The target is a DUF1266 domain-containing protein from Fontibacillus, possibly just one domain of it: MLGVRLHQTAFYESMTSTLFKVAPVQLERLGSYQNISTCSKSTLTSWLLVRGVTDSISFNRKLKWLLYEGHRAEFAALAQILSTMSEAGRKQYINSLAEQDKQKNKLICVDQFMNILTPASIAAFDFAQLTALYKIGSRMRLTGRKEARSFSLEAAQIAQSKYNSWHEYYSACIAGSYFESPPADLSSLKPRYVQKLLEATRVHPPIQWDRKLK

The starting design is a 63-residue minibinder: SAKEEFIKLLVKAYAKYLKEEGKDLNFEEFKEYIKDLLRKLGFNVKDFSDEFFREAYEEWLKL

Backbone model:
Amino acid sequence: MLGVRLHQTAFYESMTSTLFKVAPVQLERLGSYQNISTCSKSTLTSWLLVRGVTDSISFNRKLKWLLYEGHRAEFAALAQILSTMSEAGRKQYINSLAEQDKQKNKLICVDQFMNILTPASIAAFDFAQLTALYKIGSRMRLTGRKEARSFSLEAAQIAQSKYNSWHEYYSACIAGSYFESPPADLSSLKPRYVQKLLEATRVHPPIQWDRKLK
Amino acid sequence: SAKEEFIKLLVKAYAKYLKEEGKDLNFEEFKEYIKDLLRKLGFNVKDFSDEFFREAYEEWLKL
Repeated sequence: MLGVRLHQTAFYESMTSTLFKVAPVQLERLGSYQNISTCSKSTLTSWLLVRGVTDSISFNRKLKWLLYEGHRAEFAALAQILSTMSEAGRKQYINSLAEQDKQKNKLICVDQFMNILTPASIAAFDFAQLTALYKIGSRMRLTGRKEARSFSLEAAQIAQSKYNSWHEYYSACIAGSYFESPPADLSSLKPRYVQKLLEATRVHPPIQWDRKLK
Repeated sequence: SAKEEFIKLLVKAYAKYLKEEGKDLNFEEFKEYIKDLLRKLGFNVKDFSDEFFREAYEEWLKL
């Protein structure tokens, strides 16, 4: 019983580590999955507010969105559009968009990532946020501890079914973070992604990807 | 292709990392490091010819 919870906690920490350590900027200040238990509640409130979470209703709505739709749905829709075009056609289409078009930057990300990632796409980014959100919500009394553990386990098992390794999962999570928050200089996107992937390959999770979690 | 260009950039960056770590590798050792990287990231190493690894090794020797 205790050993099962330790393995589960190690898995959840490993699922979120790219979000806190190697993903672009916006979430590094939380530091780790374990720090969620000890950091200030105002820090957690700010993290939730950025994601539109202010009460149990918006919390549950965000959870359902991450679990069943997520950023991966928008990525997939854009990838589907681009997949109907040749490589030259995609370049022409993207270049035809106005420089201030918010979707243009996302399309550049999708064009660069859609042929590198596995079919699970950027789902890892949604699952990492879901796992962090459950722990934050438990601490902020937006959900119960047993519920948070149960849903974290579900998310972990879905991730295990969609990815084949930690590094496959991390690659998708990093790509998702750039899709949500593209760098201002998009010519730097590919070199930045490569550097983050190399950093992620030096992360050695203490638990095997295919570990049975229950 | 865009995937091939990405993989070449990735291998080049990893090779630079290996040099900075002070690794002194023959071709077979270097090739195994690159294969390990590619497997970790979900690529099928069978898709890459020995020429691909040889070219990467020759560039690595010049670093």

The site is mostly helical. The target offers hydrophobic side chains in I116, Y193, V194, L197 and L198, along with polar ones such as E87, H167, K190 and R202. The binder meets them with F6, L9, L10, Y14 and Y17 on its first helix, and K40 and L41 on its second. Every structure and outcome here is a model's prediction, unverified by experiment. Each round alters the incumbent, the best design so far.

## Round 1: position 14

Does the Y14I variant show enhanced predicted affinity over the incumbent? No, diminished. Y14, on the binder's first helix, rests against the target's L198. With isoleucine, the model cannot place the binder reliably. A short, branched side chain may be a poor substitute for the broad ring. The starting design stays.

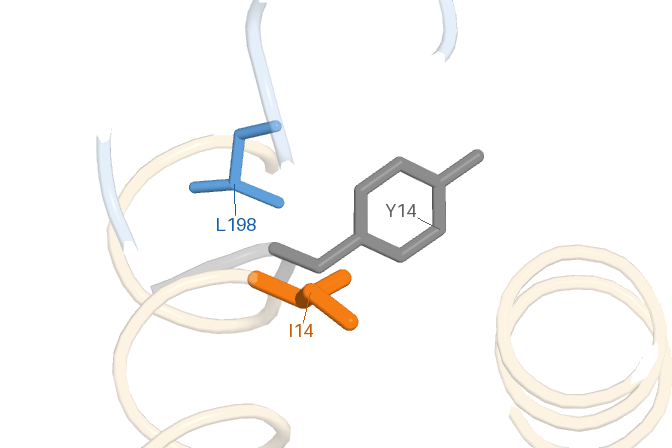
Y14I beside the target's L198, with the old side chain gray, the new one orange and target residues blue. Dashes in these pictures mark polar contacts in a single prediction; a bond that most other predictions lack is treated as absent in the text.

## Round 2: positions 13, 17 and 50

Would a variant with A13K, Y17K and D50E be expected to bind less well? Yes, far less well. The binder's A13 grazes the target's V194 and L198, Y17 leans on R202, and D50, on the third helix, has no lasting contact. The variant finds no dependable pose. Lysines near greasy residues and a positive arginine are plausible culprits, though no swap is tested separately. All are dropped.

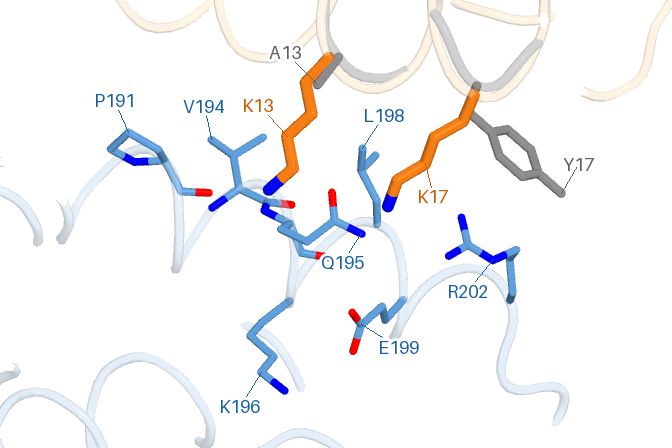
A13K and Y17K laid onto the earlier pose, near the target's V194, L198 and R202.

## Round 3: positions 6 and 9

Are F6K and L9E bad news for binding? Yes, predicted binding suffers badly. The binder's F6 nestles among the target's I116, K190, Y193, V194 and L197, while L9 touches K190 and V194. With both charged, the binder's placement becomes uncertain, probably because burying charges means stripping away their water. Neither is kept.

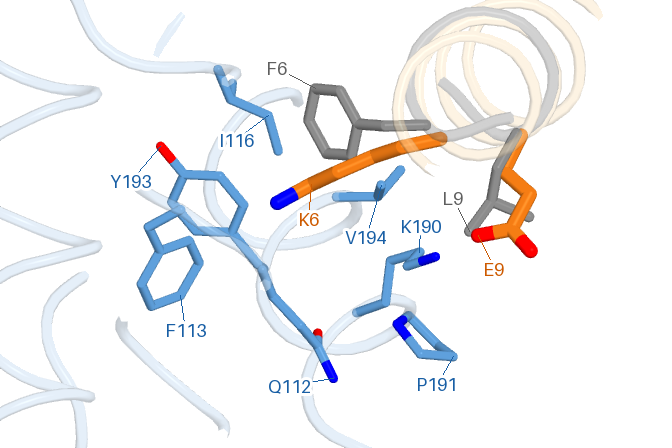
F6K and L9E laid onto the earlier pose, near the target's I116, K190, Y193 and V194.

## Round 4: positions 3, 10 and 17

Could you say whether K3R, L10E and Y17A together favor binding? They are predicted to be strongly unfavorable. On the first helix, K3 brushes the target's N115, L10 meets L198, and Y17 meets R202. No trustworthy pose remains. An acid facing leucine and the loss of a ring could both hurt, but we cannot divide the blame. The incumbent stands.

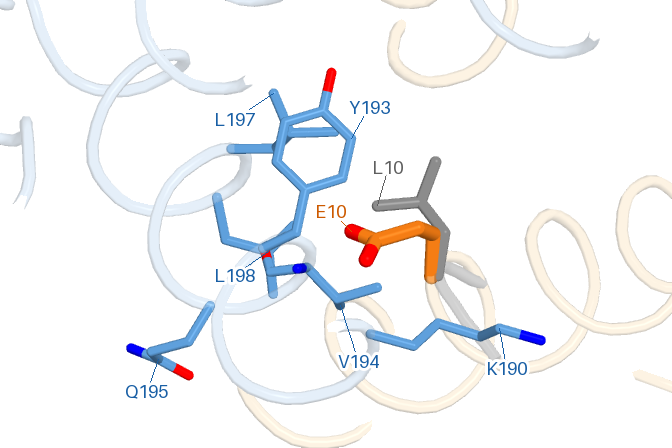
L10E laid onto the earlier pose, near the target's V194, L197 and L198.

## Round 5: positions 9 and 13

True or false: L9Y and A13I change predicted binding very little. False; it improves greatly. Y9 keeps leucine's contacts with the target's K190 and V194 and adds P191. I13 presses against V194 and L198, which alanine only skims, and the binder's K3 now meets I116. Fuller coverage of this nonpolar surface likely helps, though the swaps share the credit. This variant becomes the incumbent.

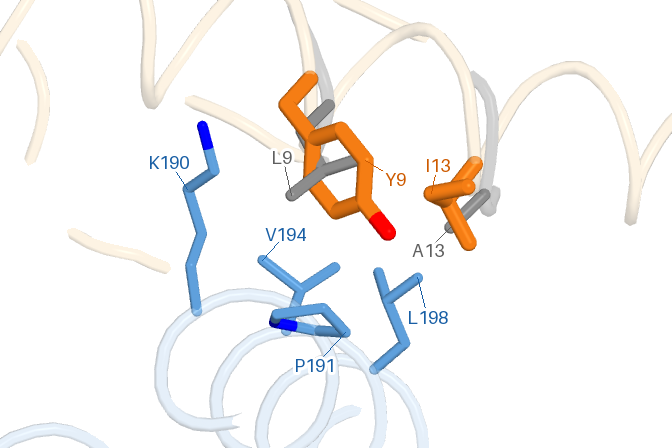
L9Y and A13I against the target's K190, P191, V194 and L198.

## Round 6: position 41

Does L41F give this binder better predicted affinity than the incumbent has? Yes, better. On the second helix, leucine reaches only the target's L197, whereas phenylalanine also touches H167, S171 and T201. The ring appears to fill spare room, outweighing a lost contact between the binder's L37 and the target's L198. F41 is carried forward.

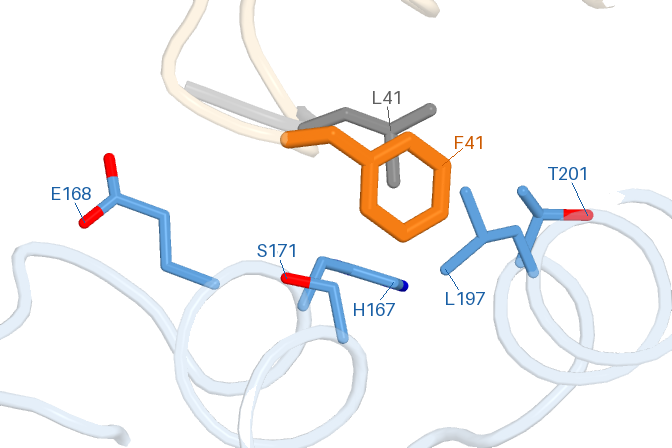
L41F among the target's H167, S171, L197 and T201.

## Round 7: positions 40 and 48

Do K40R and F48I enhance predicted affinity? No, it is sharply diminished. Like lysine, R40 lies against the target's H167 and makes a backbone hydrogen bond with S165. Loop position 48 has no steady target contact either way. Elsewhere, the binder's E5 gains a salt bridge to K190, while F6 loses K190 and A2 loses its backbone hydrogen bond with E87. These shifts do not clearly explain so large a drop. Both swaps are discarded.

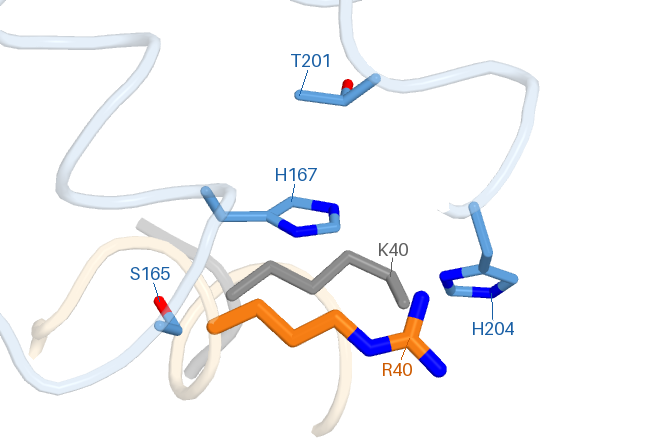
K40R near the target's S165, H167 and T201.

## Round 8: position 40

Would K40R alone be expected to bind less well than the incumbent? Yes, much less well. R40 stays against the target's H167 but lacks the bond to S165. The binder's F41 trades S171 and T201 for L198, and F6 loses K190, although E5 pairs with K190 and I13 reaches Q195. In this setting, arginine seems to unsettle the surrounding fit. K40 stays.

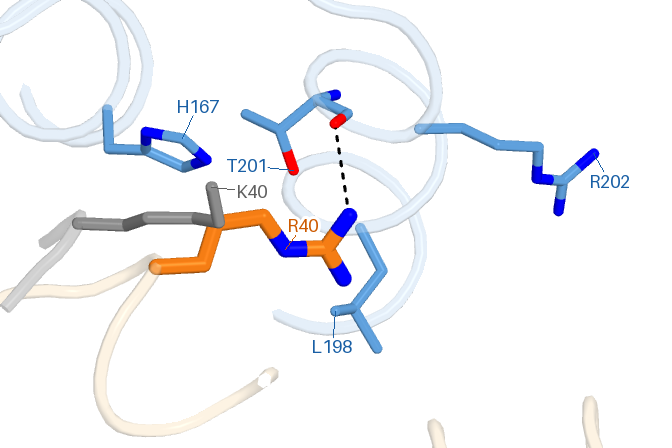
K40R near the target's H167, L198, T201 and R202.

## Round 9: positions 9 and 40

Is pairing Y9S with K40R bad news? Yes, modelled binding suffers heavily. Serine keeps the target's K190 but gives up P191 and V194. R40's backbone hydrogen bond involves H167 instead of S165, and the binder's A2, F6 and F41 each lose contact somewhere. Losing the ring may hurt, but K40R already scores poorly alone. The incumbent holds.

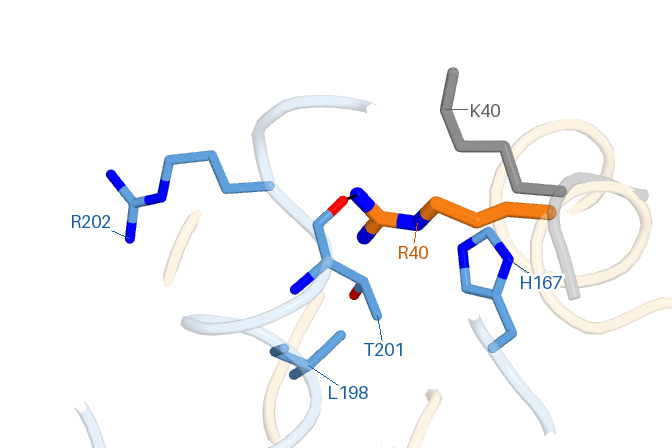
K40R near the target's H167, T201 and R202, with the old binder laid onto the new pose.

## Round 10: position 17

Is Y17E a favorable change for binding? No, the prediction is strongly unfavorable. In the incumbent, Y17 lies on the target's L198, and with glutamate the model settles on no convincing pose. An acid might pair with nearby R202, but here that possibility apparently cannot make up for the ring. Y17 stays.

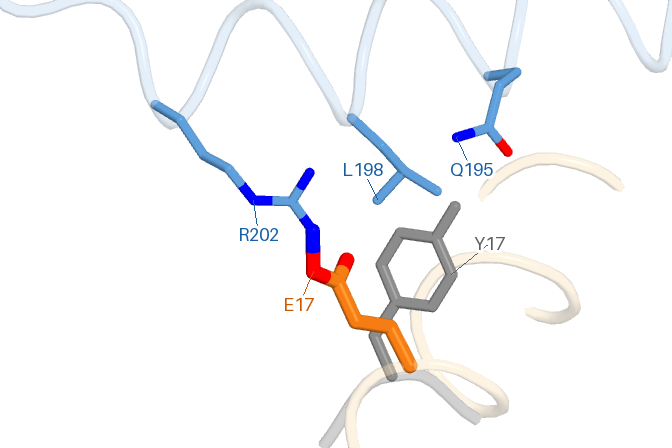
Y17E near the target's Q195, L198 and R202.

## Round 11: positions 1 and 6

True or false: S1Q and F6Q change predicted binding very little. False; it deteriorates severely. S1, at the binder's tip, hardly meets the target's E87, while F6 sits among I116, K190, Y193 and V194. The variant has no reliable placement. A polar amide replacing the ring is the likelier cause, though it is not isolated. Neither swap survives.

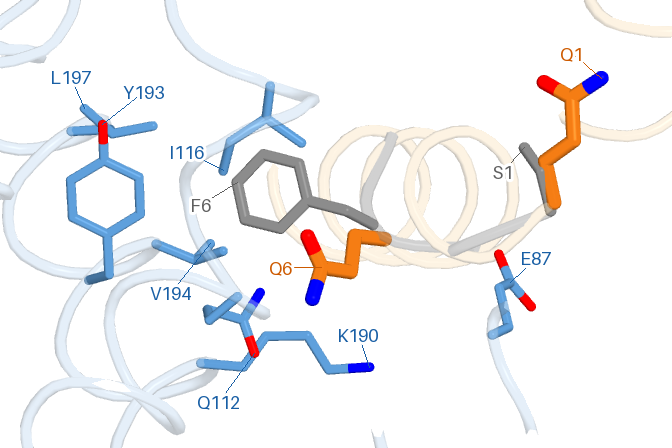
F6Q and S1Q laid onto the earlier pose, near the target's E87, I116, Y193 and V194.

## Round 12: position 40

Does K40Y give better predicted affinity? No, far poorer. The binder's lysine has its contact with H167 and its backbone bond with S165, while tyrosine leaves the pose in doubt. A rigid, uncharged ring may not suit this polar part of the target. K40 remains.

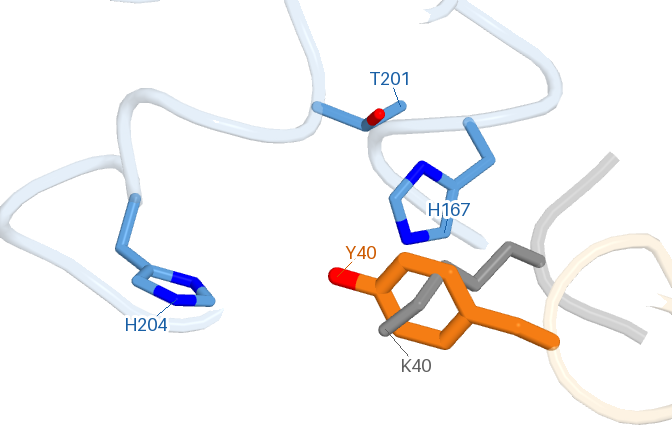
K40Y near the target's H167, T201 and H204.

## Round 13: position 14

Does the Y14F variant show enhanced predicted affinity? No, greatly diminished. Only a hydroxyl is removed, yet the model can no longer position the binder with confidence. Y14's contact with the target's L198 does not explain this. Taken with Y14I, it suggests that tyrosine supplies more than hydrophobic bulk. Y14 is retained.

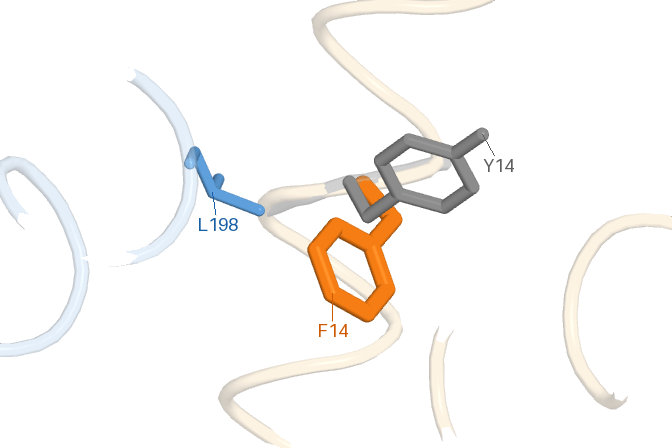
Y14F laid onto the earlier pose, beside the target's L198.

## Round 14: positions 13, 17 and 40

Would a variant with I13A, Y17E and K40R be expected to bind less well? No, it would be expected to bind better. A13 withdraws to a light touch on the target's V194 and L198. E17 keeps L198 and forms a salt bridge with R202. R40 retains S165 and H167 and adds a hydrogen bond between its backbone and that of E168. The binder's L10 shifts from L198 to L197.

Y17E and K40R each do badly alone, so context matters. Perhaps the smaller A13 lets the helices settle where these polar contacts can form, but no variant isolates it. All three swaps enter the new incumbent.

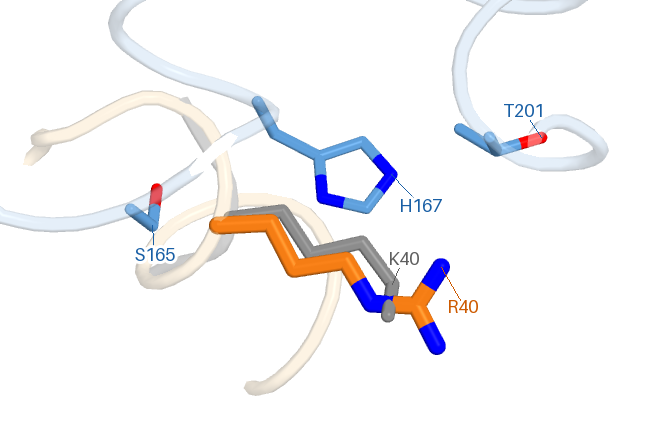
K40R near the target's S165, H167 and T201.

## Round 15: positions 17 and 42

Are E17I and G42V bad news? Yes, predicted binding falls steeply. I17 keeps the target's L198 but cannot pair with R202. In the binder's loop, V42 touches N164 and E168, where glycine only grazes E168. R40 loses its bond to E168, and the binder's F43 leaves I116. The missing salt bridge or a stiffer loop could be responsible. Neither swap is kept.

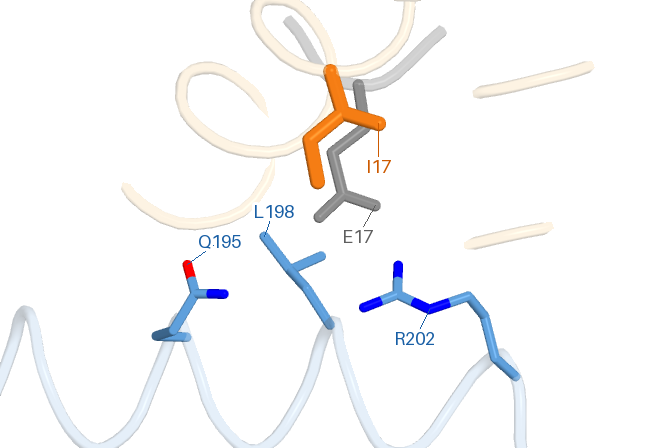
E17I near the target's Q195, L198 and R202.

## Round 16: positions 6, 17 and 40

Could you say whether F6M, E17N and R40H are favorable together? They are computed to be highly unfavorable. M6 keeps the target's I116, K190 and Y193 but misses V194. N17 loses the R202 salt bridge and scarcely reaches L198. H40 trades S165, H167 and E168 for T201, and neighboring F41 slips off H167 and S171. With both helices losing contacts, no single swap can be blamed. The incumbent stays.

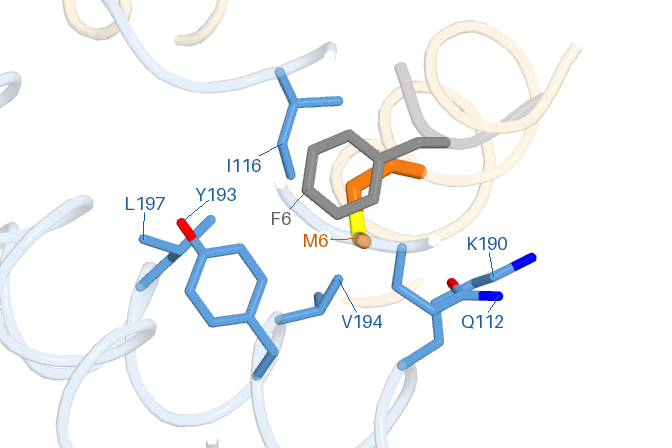
F6M among the target's I116, K190, Y193 and V194.

## Round 17: positions 2, 10 and 41

True or false: A2L, L10F and F41L change predicted binding very little. False; it deteriorates greatly. L2 keeps the backbone bond with the target's E87 and adds D111, while F10 spreads from L197 onto V194 and L198. But L41 retreats to L197 alone, R40 loses E168, and F43 loses I116. Round 6 makes F41L a reasonable suspect, though the other swaps may contribute. None is adopted.

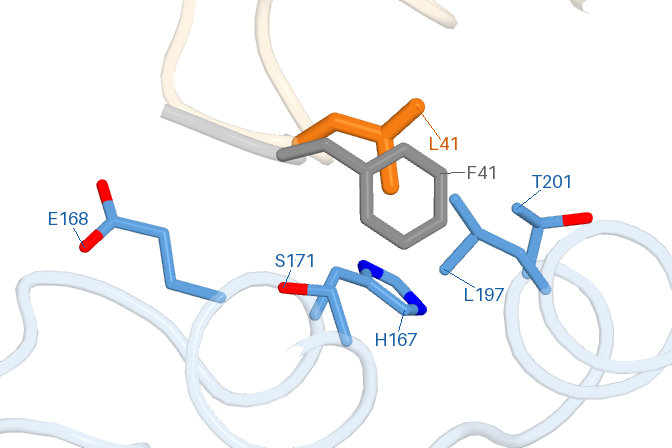
F41L near the target's H167, S171, L197 and T201.

## What the target wants

The best design comes from round 14. It carries L9Y, Y17E, K40R and L41F, with position 13 back at alanine. It is predicted to bind far better than the start, through a confidently modelled interface.

Its sequence is: SAKEEFIKYLVKAYAKELKEEGKDLNFEEFKEYIKDLLRRFGFNVKDFSDEFFREAYEEWLKL

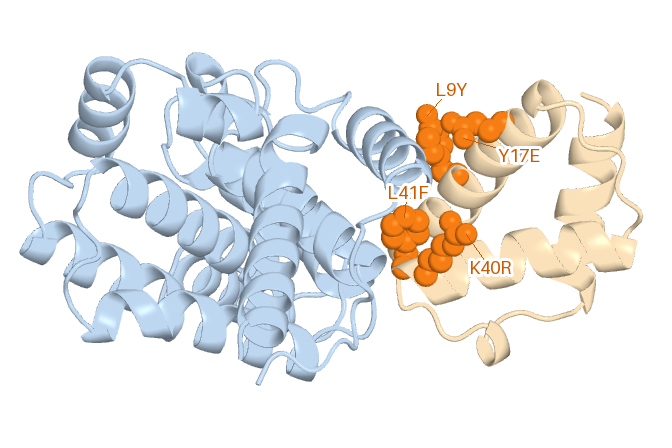
The final complex, with the target pale blue, the binder pale orange and side chains that differ from the start as orange spheres.

The predictions favor a hydrophobic, largely aromatic binding face. The binder's F6 sits among the target's I116, K190, Y193 and V194, Y9 covers K190, P191 and V194, and L10 meets L197. Position 14, over L198, prefers tyrosine to either isoleucine or phenylalanine. The clearest single gain is F41, whose ring spans H167, S171, L197 and T201. The binder's K3 and F43 add contacts with I116, and A2 makes a backbone hydrogen bond with E87.

At the polar edges, the predictions favor E17 paired with the target's R202, and a long, basic R40 beside S165, H167 and E168, but only as a set with A13. With I13 in place, Y17 and K40 are preferred.

They disfavor designs that put charges at positions 6, 9, 10 or 13, give up the rings at 6, 9, 14 or 41, or place a ring at 40, although much of that evidence comes from combined swaps. They also favor judging swaps in combination, since one that does poorly alone can belong to a better design.